User: The target is a LEA-2 subgroup domain-containing late embryogenesis abundant protein from Flavobacteriia, or possibly one domain of it. What is its binding site like?

Target sequence: MCSNVLLAQNKSNFIFEESIYTIEIQLENGKNFLELDKENKFQIITKNVEPVNMMCSGQNLKRGKLSADKNITNWSLTIIKEGLKNEEYTLSISFRGKKGKLFTHQFLLPVKQN

Starting minibinder, 67 residues: NDEESEEQIEESFRIARKILKKVKKLLRKKKVKKKEVIVIIKLKVKVNGKILFVIFPILLSQAQLNQ

Co-folded model of the target and the binder:
Amino acid sequence: MCSNVLLAQNKSNFIFEESIYTIEIQLENGKNFLELDKENKFQIITKNVEPVNMMCSGQNLKRGKLSADKNITNWSLTIIKEGLKNEEYTLSISFRGKKGKLFTHQFLLPVKQN
Amino acid sequence: NDEESEEQIEESFRIARKILKKVKKLLRKKKVKKKEVIVIIKLKVKVNGKILFVIFPILLSQAQLNQ
């Protein structure tokens, strides 16, 4: 019982699931950490979250190139050590659900120093 | 506290909606005929003296442009 819960937690820093809504953060090259003082590229992959109802916020966050898949958006960010909390970058995503309710989730993404 | 309040988030959505309406009018005026148009709305928001970039990754279809 408990070991199954531990295996599921390995994805929790990068996946939000609630009701019909899913948001996943996929870092470039399959990494599970961000790096200081360089451009970090990533994708946000959604299910049942429309772009017009979604906002993303963070330090030095930028929108990347257009994706062919409407459920996938490309992004980048650059991390300066002074902006970190507990060696983590905070990526906040808010969206309005289909019934008008506001959902907000903070992805606490681990950062590895060079 | 470094996080945006619900009030700040709602204000960001209100601002983005106003900007989107203006962009839609401009695109209709220029008679843009593309299948889909990407509109990126970027806001700078101060939270506890820190600057955050708030980005709306909006994708408009032809049907949405004509509303």

Advisor: The site consists mostly of strands and neighbouring loops. The binder's second strand forms backbone hydrogen bonds with target Cys56 and Gly58, its first helix lies against target Met55, Arg96 and Leu102, and its first strand reaches target Arg63 and Leu66. Every structure here, and every gain, loss or tie, is computed rather than measured.

User: What does Phe56Met do in the binder's second strand?

Advisor: This variant is a poorer predicted binder than the starting design, which remains the reference, meaning the best design so far. Binder Phe56 rests against target Met55, whereas the methionine variant has no reliable placement on the target. A flexible chain may be an inadequate replacement for the broad, rigid ring.

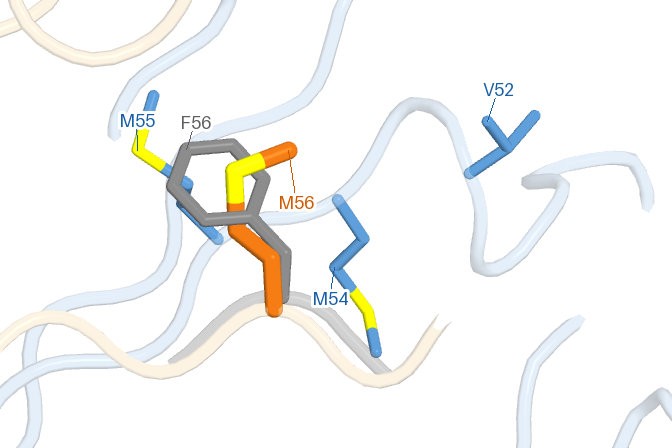
Phe56Met is shown with the old side chain in gray, the new one in orange, and target Val52, Met54 and Met55 in blue. Throughout, dashed lines are the polar contacts of just the one model drawn; the text follows the consensus of the predictions, so the two can differ.

User: How about Glu10Arg, in the first helix?

Advisor: It comes out behind in the prediction. Binder Glu10 forms a salt bridge with target Arg96 and touches target Leu102. With arginine, the binding arrangement becomes uncertain, plausibly because an attraction to Arg96 turns into a repulsion.

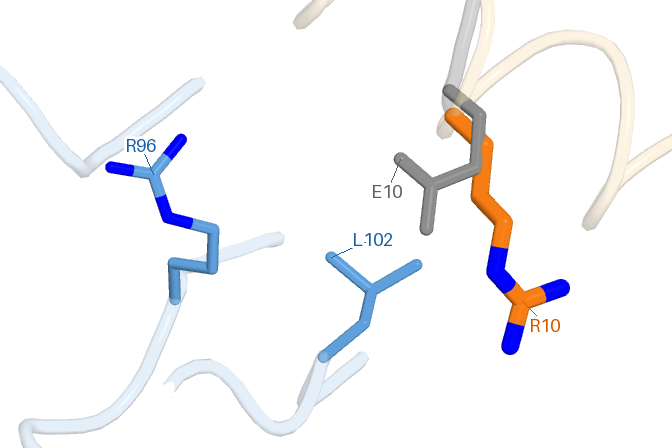
Glu10Arg is shown with target Arg96 and Leu102.

User: And Ile55Leu, in the second strand?

Advisor: That substitution is predicted to destabilize the complex. Binder Ile55 pairs its backbone with target Cys56 and nestles against target Leu61, Lys62 and Trp75. The leucine variant cannot be placed with confidence. Leucine is the same size but branches farther from the backbone, so shape and strand preference probably matter here.

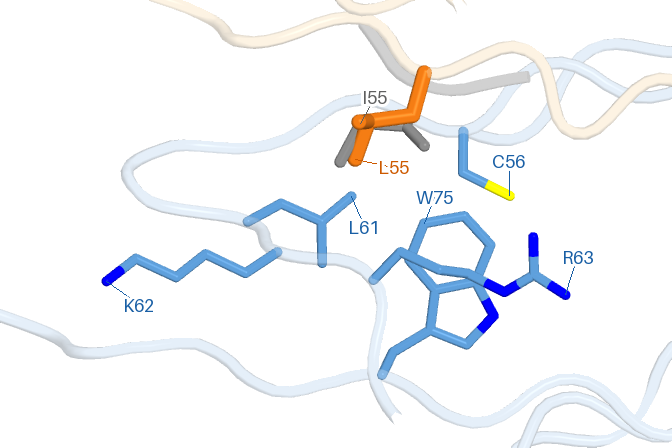
Ile55Leu appears among target Cys56, Leu61, Lys62, Arg63 and Trp75.

User: What happens with Ile55Asp?

Advisor: The variant is expected to be a weaker binder. Isoleucine's fit against target Leu61 and Trp75 gives way to an uncertain arrangement. Although target Lys62 and Arg63 are nearby, a short, charged side chain probably loses nonpolar contact and is costly to shield from water.

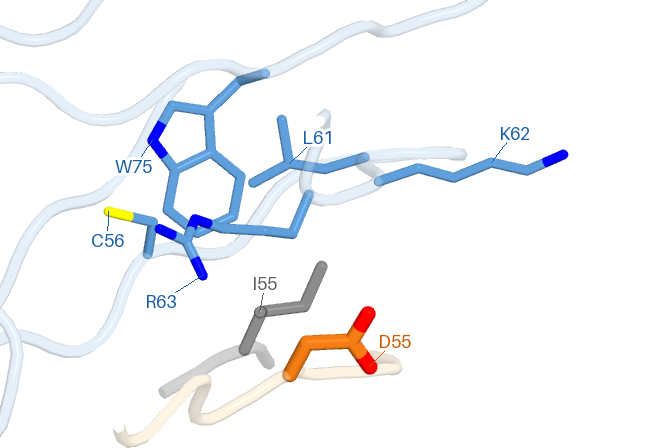
Ile55Asp appears among target Cys56, Leu61, Lys62, Arg63 and Trp75.

User: What about Glu36Asn, in the first strand?

Advisor: The prediction is essentially unchanged. Neither side chain keeps a steady contact with the target, which may be why removing the charge matters little. The reference retains Glu36.

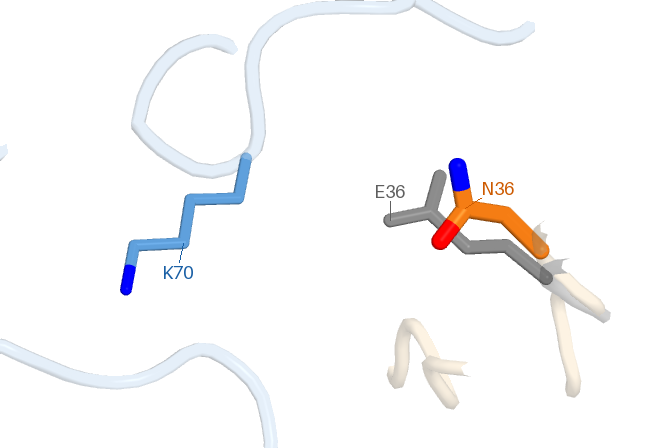
Glu36Asn is drawn with target Lys70.

User: How does Pro57Trp fare in the second strand?

Advisor: It gives a poorer predicted binder. Binder Pro57 sits against target Met54, Arg63 and Trp75, and no dependable bound structure emerges with tryptophan. The likely difficulty is fitting a large double ring into a space that suits compact proline.

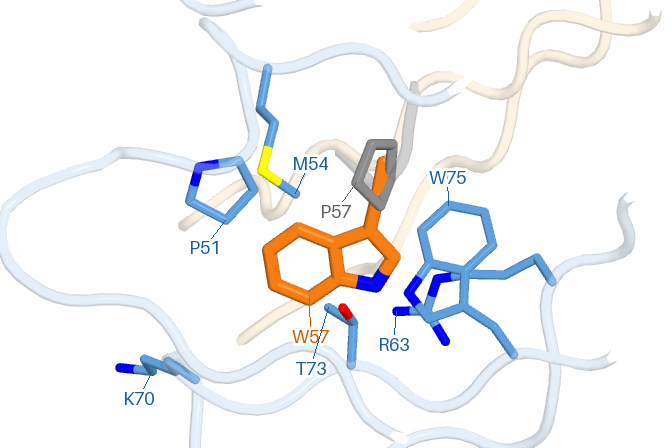
Pro57Trp is laid onto the earlier design's pose, with target residues including Met54, Arg63 and Trp75.

User: And Val54Ile, on the same strand?

Advisor: It comes out about level in the prediction, so Val54 stays. Both residues lie against target Met55 and Ser57. Each is nonpolar and branched next to the backbone, and the extra carbon seems to be accommodated without adding anything useful.

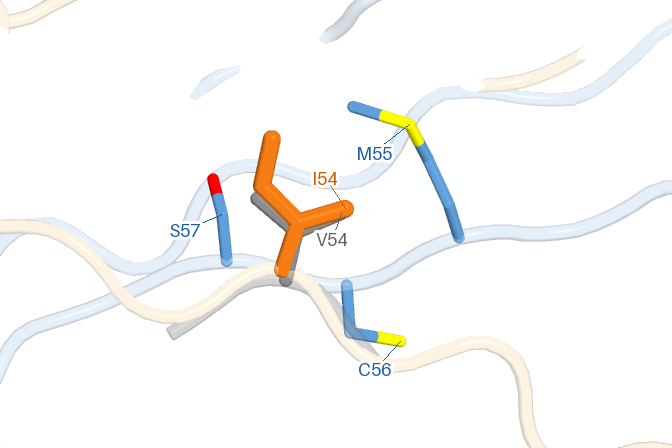
Val54Ile is shown beside target Met55, Cys56 and Ser57.

User: What does Glu3Val do, in the loop at the binder's amino terminus?

Advisor: This variant is a far better predicted binder and becomes the reference. Binder Glu3 touches target Gln106 and hydrogen bonds to it, while Val3 only grazes target Thr90 and Gln106. Elsewhere, binder Ile9 gains contact with target Thr104. A small nonpolar residue may help the neighbouring helix settle, but these modest changes do not explain so large a gain.

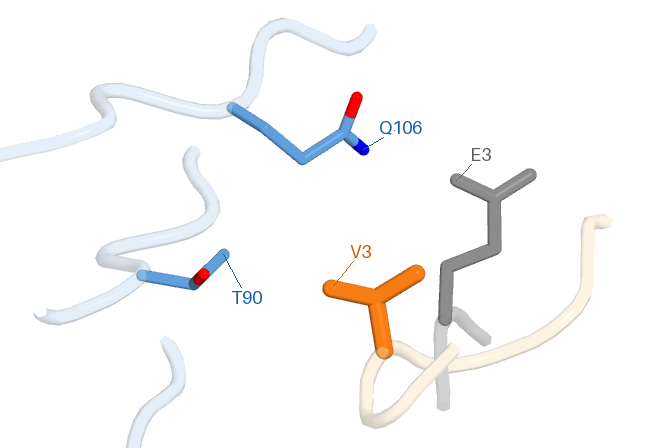
Glu3Val is shown with target Thr90 and Gln106.

User: With Val3 in place, what is the effect of Glu10Tyr?

Advisor: It falls far behind in the prediction. Glutamate's salt bridge to target Arg96 is unavailable to tyrosine, and the binder's position becomes uncertain. Losing that attraction may contribute, though without a trustworthy structure the size of the drop is unexplained.

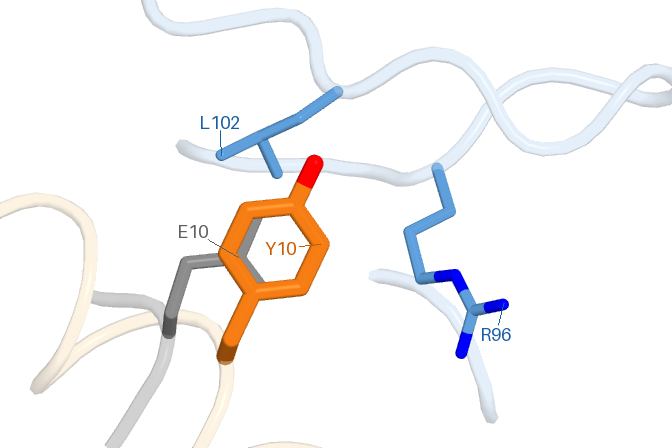
Glu10Tyr is drawn beside target Arg96 and Leu102.

User: How does Ile55Met compare with the reference?

Advisor: It is expected to be a weaker binder. Methionine preserves the backbone bond to target Cys56 and the contacts with target Leu61, Lys62 and Trp75, and even reaches target Arg63. Touching more residues is evidently not enough. Together with the leucine and aspartate variants, this suggests a preference for isoleucine's nonpolar, beta-branched shape, which suits a strand.

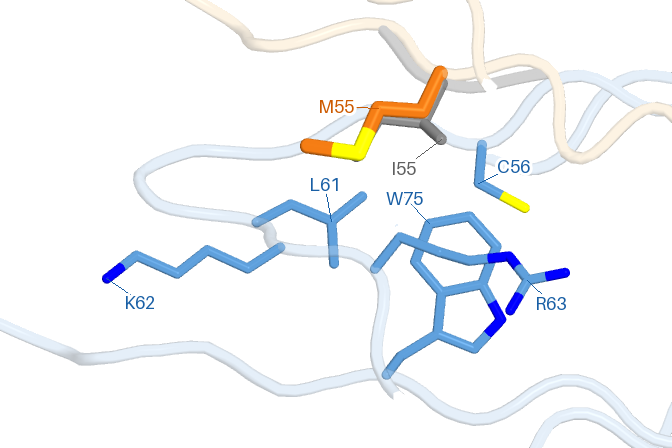
Ile55Met appears among target Cys56, Leu61, Lys62, Arg63 and Trp75.

User: What about Val3Ser, in the amino-terminal loop?

Advisor: Serine is predicted to destabilize the complex greatly. Valine only brushes target Thr90 and Gln106, yet the serine variant has no convincing placement. Since valine outperforms both glutamate and serine, nonpolar character or its effect on the loop's shape may count, although the contacts cannot settle this.

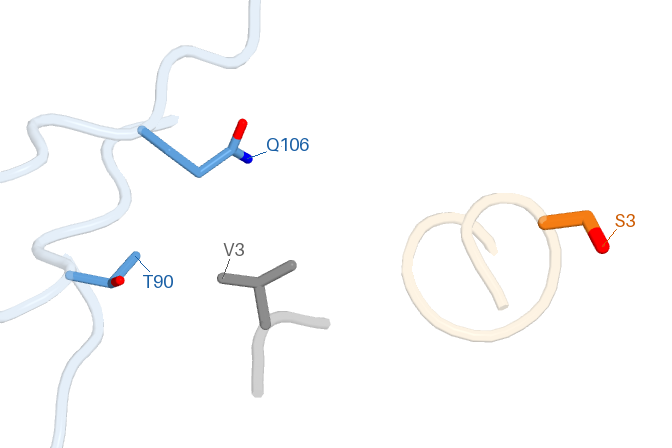
Val3Ser is laid onto the earlier design's pose, with target Thr90 and Gln106.

User: What happens with Phe53Asp, in the second strand?

Advisor: It comes out ahead in the prediction and joins Val3 in the reference. Binder Phe53 pairs its backbone with target Gly58 and leans on target Asn60. Aspartate keeps the pairing, hydrogen bonds to the backbone of target Asn60 and Leu61, and touches Leu61. A short carboxylate readily accepts hydrogen bonds from backbone amides, which probably suits this turn of the target better than a ring does. Binder Arg17 also now lies near target Arg96, a like charge.

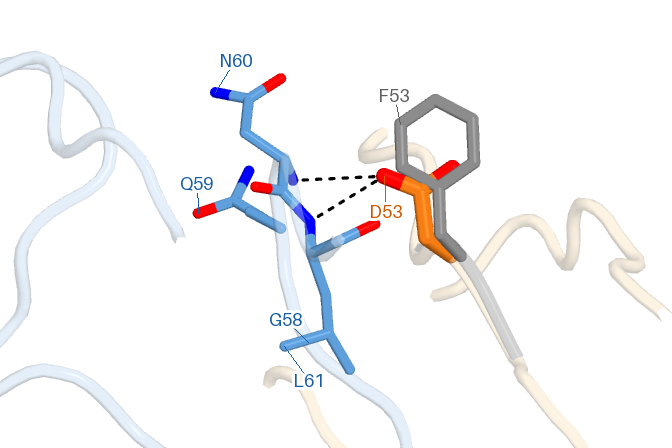
Phe53Asp is shown with target Gly58, Gln59, Asn60 and Leu61.

User: And Lys42Ile, in the first strand?

Advisor: Predicted binding stays about the same, and Lys42 is kept. The lysine makes only glancing contact with target Leu61, and isoleucine has no lasting contact at all. This position appears too peripheral for a nonpolar residue to help.

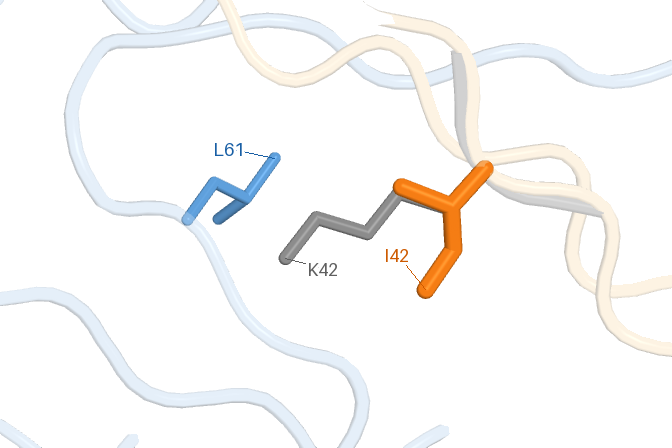
Lys42Ile is drawn with target Leu61.

User: What does Arg17Gln do in the first helix?

Advisor: It makes no clear difference to the prediction. Glutamine removes the positive charge near target Arg96 and lightly touches target Val52. The apparent repulsion may cost little, perhaps because water screens the charges. Arg17 remains in the reference.

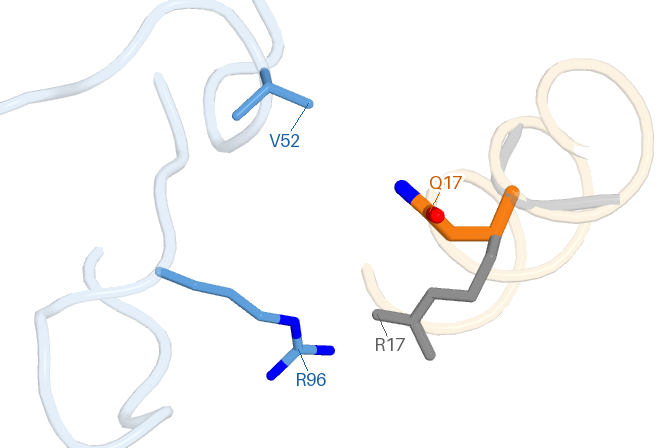
Arg17Gln appears with target Val52 and Arg96.

User: How does Ile38Asp fare in the first strand?

Advisor: This substitution is predicted to stabilize the complex and is carried forward. Binder Ile38 contacts target Leu66, and aspartate keeps that contact while adding a salt bridge to target Arg63. Binder Ile55 also gains contact with Arg63, and binder Leu59 with Leu66. The charge pairing probably helps, perhaps by drawing the neighbouring surfaces together.

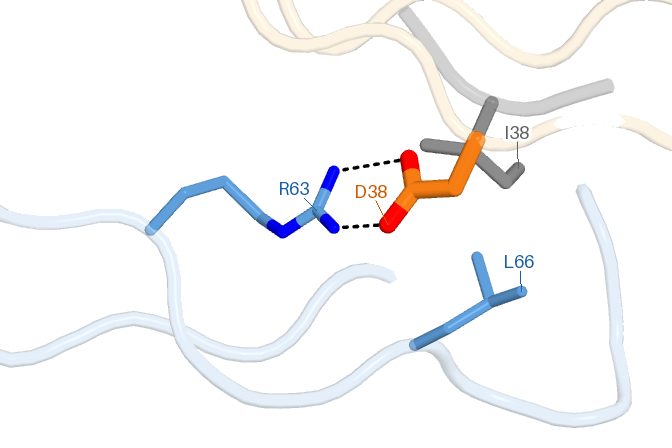
Ile38Asp is shown beside target Arg63 and Leu66.

User: Against that reference, what about Glu10Trp?

Advisor: The two are roughly tied in the prediction, so Glu10 stays. Tryptophan gives up the salt bridge but lies against target Arg96 and Leu102. Binder Phe13 trades its contact with Leu102 for one with Arg96, and binder Lys50 gains a hydrogen bond to the backbone of target Glu82. A broad ring against arginine may offset the lost charge pair. Tyrosine's poor showing comes in an earlier reference, so either the ring or the background could account for the difference.

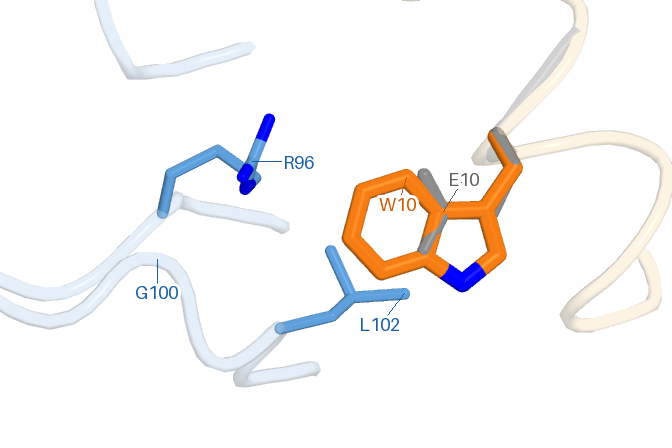
Glu10Trp is drawn with target Arg96, Gly100 and Leu102.

User: Which design is best overall?

Advisor: The one carrying Glu3Val, Phe53Asp and Ile38Asp. It is a far better predicted binder than the starting design, and its interface is modelled with confidence.

Its sequence is: NDVESEEQIEESFRIARKILKKVKKLLRKKKVKKKEVDVIIKLKVKVNGKILDVIFPILLSQAQLNQ

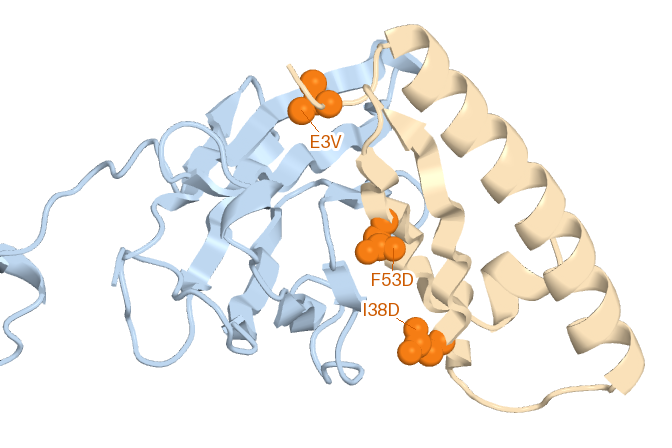
The whole final complex is shown with the target in pale blue, the binder in pale orange, and the side chains that differ from the start as orange spheres.

User: What does this target want from a binder?

Advisor: The predictions favor a strand that pairs with the backbone of target Cys56 and Gly58 and carries well-fitted nonpolar side chains. On the binder, that means valine or isoleucine at 54, isoleucine at 55, phenylalanine at 56 and compact proline at 57. Alongside, binder Ile9 and Phe13 cover target Met55 and Leu102, though no variant tests them.

Around this core, the predictions favor acidic residues with specific partners: binder Asp53 for the backbone of target Asn60 and Leu61, and binder Asp38 for target Arg63. Binder Glu10 pairs with target Arg96, with tryptophan a comparable alternative in the best design. At binder position 3, valine is strongly preferred to glutamate or serine, even though it has no steady target contact in the final complex.

The binder substitutions to avoid, by these predictions, are arginine or tyrosine at 10, leucine, methionine or aspartate at 55, methionine at 56 and bulky tryptophan at 57. The changes tried at the peripheral positions 17, 36 and 42 matter little, whereas in the paired strand even a conservative swap can weaken predicted binding.